The target is the sulfur carrier protein ThiS from Pseudomonadota.

Target sequence: MRNTAETAAGHIRVNGEERPVDGPLTVADLVAALDMTQRRIAVEINGRIVARSGFAHSVIVPGDRVEIVVAVGGG

Starting nanobody: EVQLQASGGGLVQAGGSLRLSCAASGSIFKIHSMAWYRQSPGKERELVAKSDDRGNTYADSVKGRFTISNDAAKNTVDLQMNSLKPEDTAVYYCNALVDIEIDGEETLIRVWGQGTQVTVSS

The predicted pose of the binder on its target:
């Protein structure tokens, strides 16, 4: 039997790649799922900037496009 | 609070050259990278060139023809575009990945400049 939660929830796009989701989640949830909580990152939802102080309150819904940009120092 | 100002676009004949310039201003703690993207009608924005601490990166379609250069003291990045082709026709956007202060905390954001049209005629 197919997992109906996965089918019903849909997908988000993260940096151009589809990712299945079980429904709405916060930016903090996504960042934790990607093991990026300790990284210097900039986050945008559908082109709107989300500051780190807003990660816990900013909701991502199926169909959203999320961009995560990592600050990479040369040294 | 941070603004990017792009300039230098225009109409040029195939084989010609243009130089785009982008300057970041505002209360910036640090610029991690500056880059040029372009967007043709009906397509997504694509990276053209990026300058950061690891050096310069170019899209394959522009290697050998375009040169990105930065002046960290002036918070500027330029894109010298030589041997222009009609397929280079696009709106060119600069962006920067910067640290700024929000509510007393250092925050990393990406900032985009306004587009500048480059049109290459045959």
């Amino acid at each position: 039997m197919r997992n109906t939660a996965e089918t019903a929830a849909g997908h988000i796009r993260v940096n151009g790649e589809e990712r299945p989701v079980d429904g709405p989640l916060t930016v903090a949830d996504l960042v934790a799922a990607l093991d990026m909580t300790q990284r210097r990152i900039a986050v945008e939802i559908n082109g709107r900037i989300v500051a780190r102080s807003g990660f816990a309150h900013s909701v991502i819904v199926p169909g959203d496009r999320v961009e995560i940009v990592v600050a990479v120092g040369g040294g | 609070e941070v603004q990017l100002q792009a300039s230098g676009g225009g109409l040029v004949q195939a084989g010609g050259s243009l130089r785009l310039s982008c300057a970041a201003s505002g209360s910036i703690f640090k610029i991690h990278s500056m880059a040029w993207y372009r967007q043709s009608p009906g397509k997504e924005r694509e990276l053209v060139a990026k300058s950061d601490d690891r050096g310069n990166t170019y899209a394959d379609s522009v290697k050998g023809r375009f040169t990105i250069s930065n002046d960290a003291a002036k918070n500027t990045v330029d894109l010298q575009m030589n041997s222009l082709k009609p397929e280079d026709t696009a709106v060119y956007y600069c962006n920067a990945l910067v640290d700024i202060e929000i509510d007393g905390e250092e925050t990393l954001i990406r900032v985009w400049g306004q587009g500048t049209q480059v049109t290459v005629s045959s």

Every structure and effect on binding described here is computed, not measured.

## Design 1

Problem: How does the nanobody swap Asp53His, in CDR2, compare with the start?

Solution: It underperforms in silico. Asp53 touches target Gly74 and hydrogen-bonds to its backbone. The variant cannot be placed reliably, but the larger ring may not reproduce that bond.

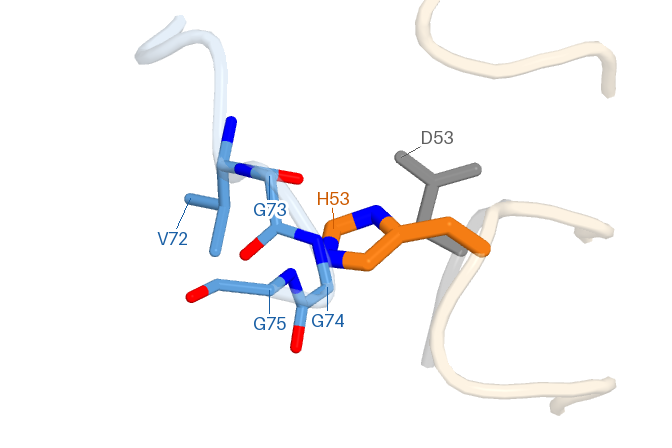
Asp53His is overlaid on the earlier pose near target Gly74, with the old side chain gray, the new one orange and target residues blue. Only one of the repeated predictions is pictured each time, with dashes for its possible hydrogen bonds; a bond that most other predictions lack is treated as absent in the text.

## Design 2

Problem: What does Ile102Leu, in CDR3, do to the starting design?

Solution: It is predicted to strengthen binding and is kept. Ile102 has no lasting contact, whereas leucine grazes target Ile49 and Ala51. Branching farther from the backbone may help it reach this hydrophobic patch.

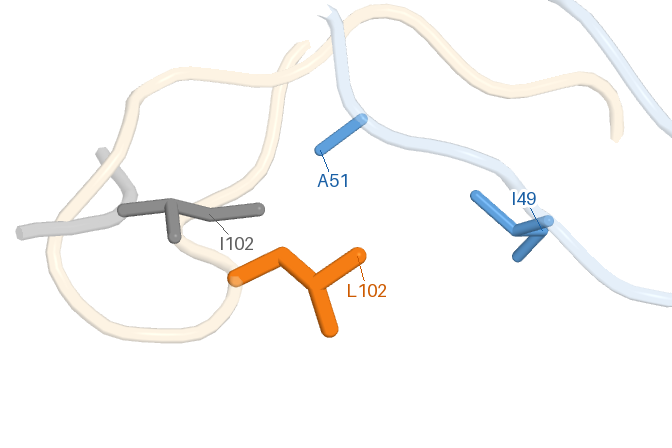
Ile102Leu is shown with target Ile49 and Ala51.

## Design 3

Problem: How do His32Met in CDR1 and Ile109Leu in CDR3 affect the best design so far?

Solution: The result is expected to be a much weaker binder. His32 rests against target Ala71, and Ile109 against target Ile49. Either fit could suffer, but the paired swaps yield no dependable model and cannot be judged separately.

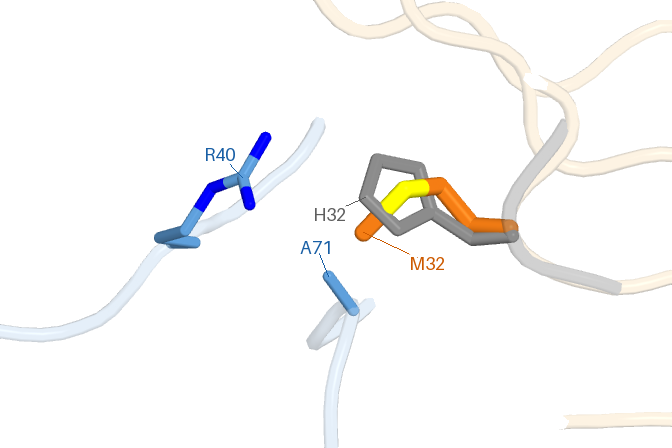
His32Met is overlaid on the earlier pose near target Arg40 and Ala71.

## Design 4

Problem: What follows from Glu105Ser in CDR3?

Solution: The design underperforms badly in silico. Glu105 touches target Ser53 and hydrogen-bonds to its side chain and backbone. Serine's position is uncertain; in this version of the loop, it may fail to replace those bonds.

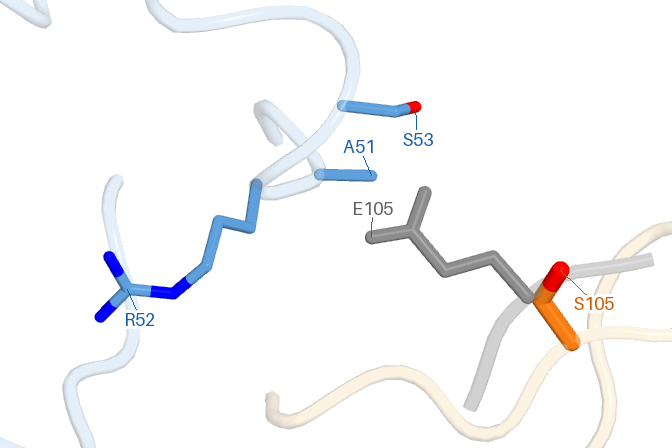
Glu105Ser is overlaid on the earlier pose near target Arg52 and Ser53.

## Design 5

Problem: What does His32Asp do alone?

Solution: Predicted binding is about unchanged, and histidine stays. Contact with target Ala71 gives way to a salt bridge with target Arg40, apparently an even trade.

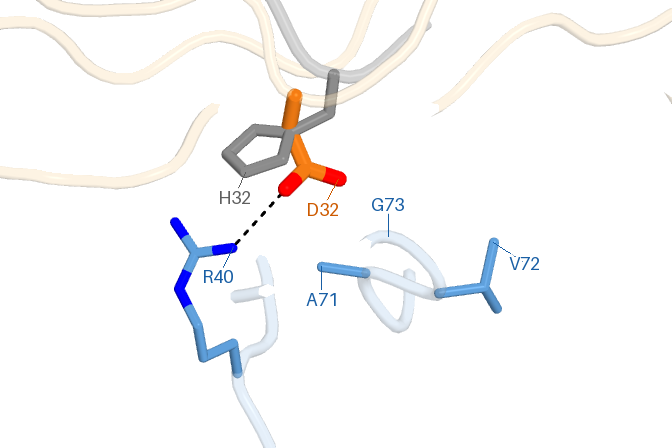
His32Asp is shown with target Arg40 and Ala71.

## Design 6

Problem: How do the CDR3 swaps Leu97Ala and Arg110Pro fare together?

Solution: They are predicted to weaken binding greatly. Leu97 covers target Val69 and Ala71, while Arg110 touches Val69 and forms salt bridges with target Glu44 and Glu67. No trustworthy pose emerges, but losing hydrophobic bulk, positive charge or both could explain the drop.

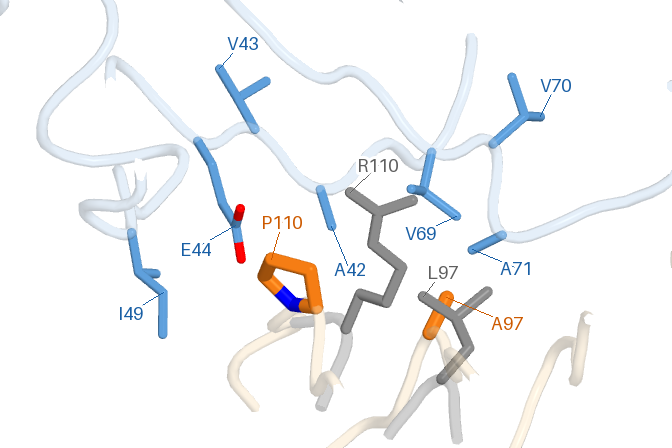
Leu97Ala and Arg110Pro appear with target Glu44, Val69 and Ala71.

## Design 7

Problem: What if Glu105Leu and Thr107Ile make CDR3 more hydrophobic?

Solution: A far weaker binder is expected. Leucine's side chain cannot replace glutamate's hydrogen bonds to target Ser53, and isoleucine adds bulk where Thr107 meets target Ala51. Either might matter, as the new arrangement is unresolved.

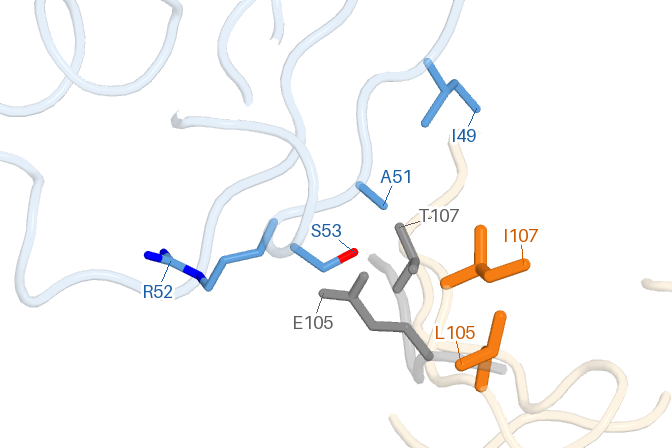
Glu105Leu and Thr107Ile appear with target Ala51 and Ser53.

## Design 8

Problem: What is the effect of Asp52Ala in CDR2?

Solution: It is predicted to weaken binding. The nanobody's Asp52 has no persistent target contact here, and the variant has no reliable placement, so contacts do not explain the result.

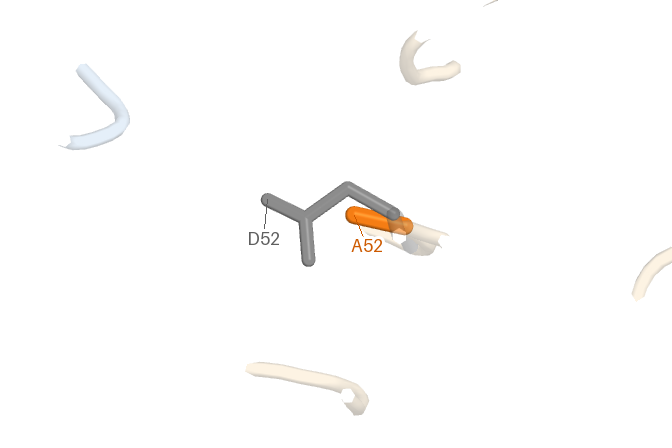
Asp52Ala is overlaid on the earlier pose, with no target residue close enough to draw.

## Design 9

Problem: How does Lys50Tyr in CDR2 fare alongside Thr107Ser?

Solution: The pair underperforms severely in silico. Lys50 makes no consistent target contact, while Thr107 leans on target Ala51. Removing threonine's methyl or adding a bulky ring could be responsible, but the model is too uncertain to say.

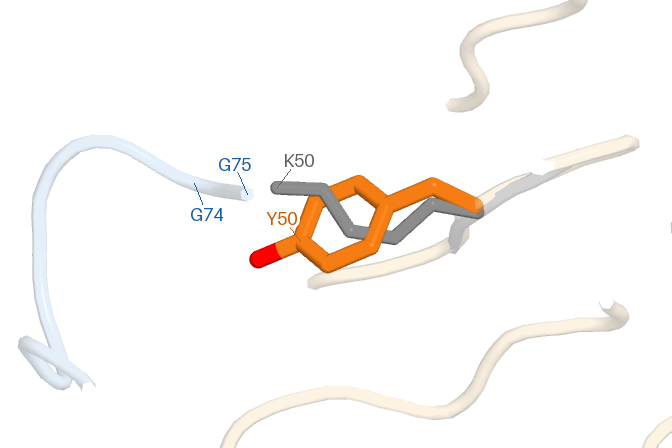
Lys50Tyr is overlaid on the earlier pose near target Gly74 and Gly75.

## Design 10

Problem: What happens with Arg110Phe alone?

Solution: This is expected to be a much weaker binder. Although its pose is uncertain, phenylalanine cannot form arginine's salt bridges with target Glu44 and Glu67. Hydrophobic surface beside target Val69 is probably not enough.

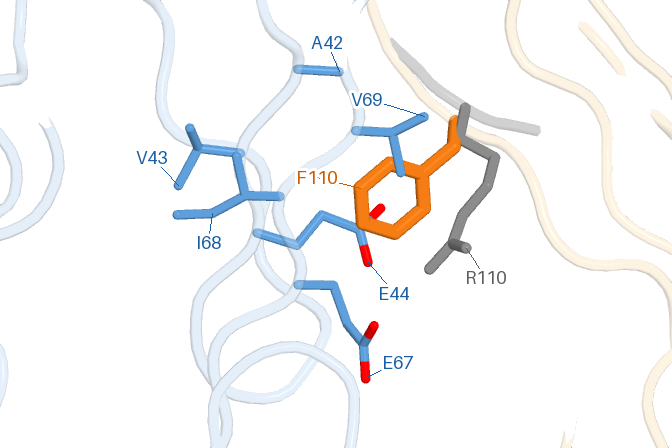
Arg110Phe is shown with target Glu44, Glu67 and Val69.

## Design 11

Problem: What does Ile109Ala do?

Solution: It outperforms the best design so far in silico and is carried forward with Leu102. Alanine still touches target Ile49, and the nanobody's Leu102 now settles against that residue too. The smaller side chain may let the loop sit closer.

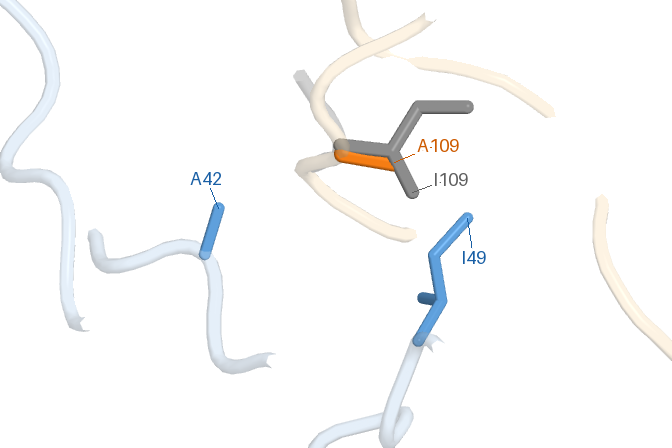
Ile109Ala is shown with target Ala42 and Ile49.

## Design 12

Problem: How does Glu105Ser fare with Ala109 in place?

Solution: This time it is predicted to strengthen binding, and it is kept. Serine retains the hydrogen bonds to target Ser53 and adds one to the backbone of target Arg52. The nanobody's Leu102 and Asp103 gain contact with target Ala51, and Asp103 forms a backbone hydrogen bond with Ser53.

Only Ala109 distinguishes this from Design 4, so it may position the loop where a short hydroxyl side chain can reach its partners.

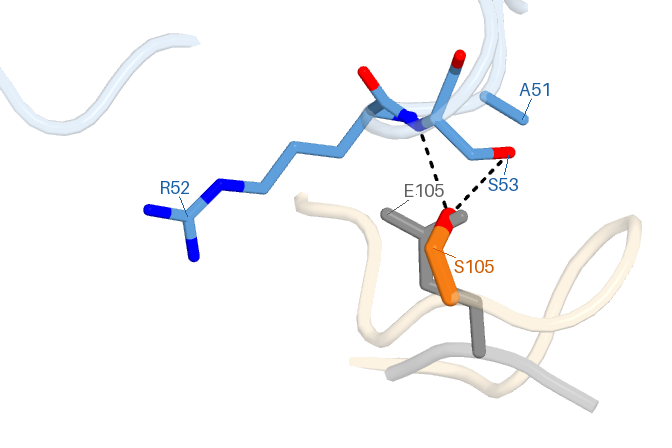
Glu105Ser is shown with target Ala51, Arg52 and Ser53.

## Design 13

Problem: What if Leu102Ile restores the original residue?

Solution: The design underperforms sharply in silico. Leucine lies against target Ile49 and Ala51, whereas isoleucine only brushes Ile49. The nanobody's Asp103 also loses its contacts with target Ala51 and Ser53, and Ser105 its bond to target Arg52. Leucine's shape seems to support this whole stretch of CDR3.

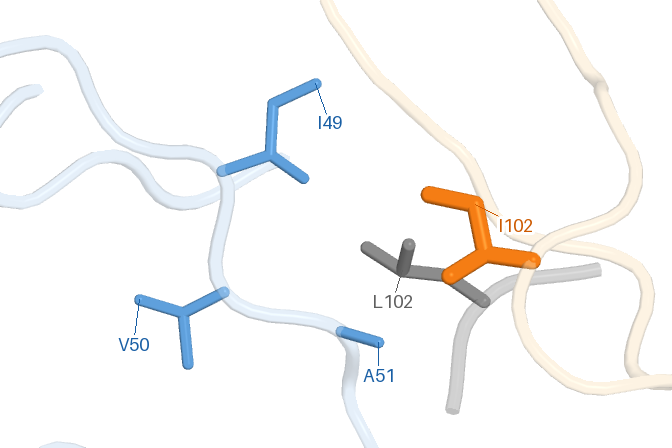
Leu102Ile is shown with target Ile49 and Ala51.

## Design 14

Problem: How does Leu97Ser fare alone?

Solution: It is predicted to weaken binding substantially. No pose is dependable, but small, polar serine is probably a poor substitute for leucine against the target's nonpolar Val69 and Ala71.

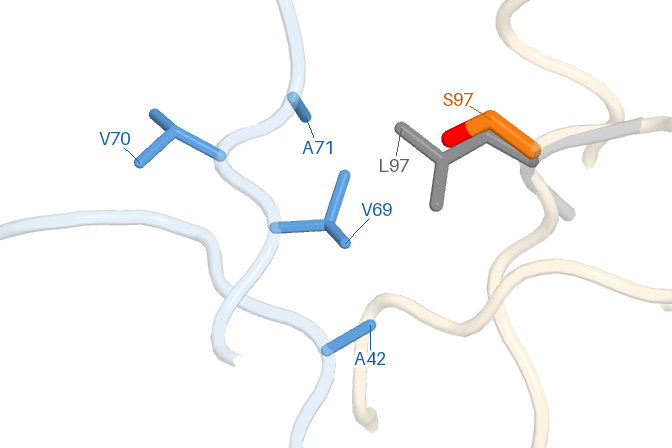
Leu97Ser is overlaid on the earlier pose near target Val69 and Ala71.

## Design 15

Problem: What happens when His32Asp accompanies the CDR3 swap Asp99Tyr?

Solution: A stronger binder is expected, and both swaps stay. Asp32 gives up histidine's hydrogen bond to target Arg40, keeps contact with target Ala71, and hydrogen-bonds to the backbone of target Val72 and Gly73. Tyr99 lies against Arg40 in place of a salt bridge. Elsewhere in the nanobody, Asp52 gains contact with Val72 and Leu97 loses Ala71.

Exposed backbone NH groups suit a carboxylate, which may help. His32Asp alone is about neutral in an earlier background, however, and neither swap is isolated here.

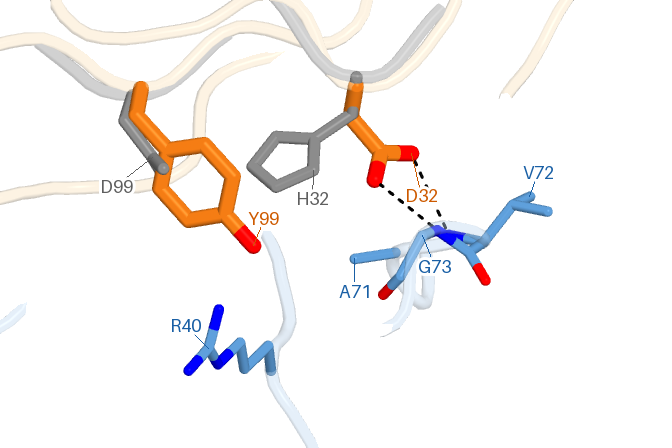
His32Asp and Asp99Tyr appear with target Arg40, Ala71, Val72 and Gly73.

## Design 16

Problem: What does Glu106Ser in CDR3 do?

Solution: It underperforms heavily in silico and is dropped. Glu106 only skims target Arg52, and the variant cannot be placed with confidence. Lost charge attraction is possible, but the contacts do not explain so large an effect.

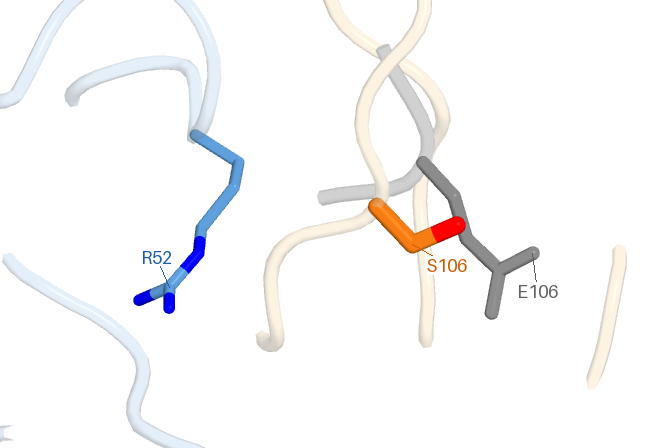
Glu106Ser is overlaid on the earlier pose near target Arg52.

## What ThiS wants from a binder

The best overall is Design 15, which carries His32Asp, Asp99Tyr, Ile102Leu, Glu105Ser and Ile109Ala and far outperforms the start in silico.

Final nanobody: EVQLQASGGGLVQAGGSLRLSCAASGSIFKIDSMAWYRQSPGKERELVAKSDDRGNTYADSVKGRFTISNDAAKNTVDLQMNSLKPEDTAVYYCNALVYIELDGSETLARVWGQGTQVTVSS

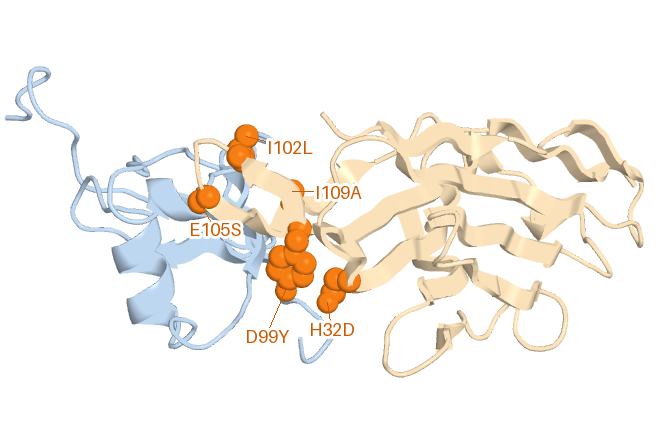
The final complex shows the target in pale blue, the binder in pale orange and the changed side chains as orange spheres.

The predictions favor a CDR3 fitted closely to target Ile49 through Ser53, with leucine at binder position 102, small alanine at 109 and, given that alanine, a hydrogen-bonding serine at 105. In the final model, binder Thr107 meets target Ala51 and the Arg52 backbone, while binder Leu108 covers target Ile41, Ala42 and Ala71, though no swap tests it.

They also favor hydrophobic Leu97 against target Val69, positive Arg110 beside target Glu44, and the pairing of Asp32 at the target's tail backbone with Tyr99 against target Arg40.

They argue against isoleucine at binder position 102, serine at 97, and removing the charge of Arg110. The binder's acidic Asp52, Asp53 and Glu106 also look worth keeping, since even a residue with little visible contact can be costly to replace.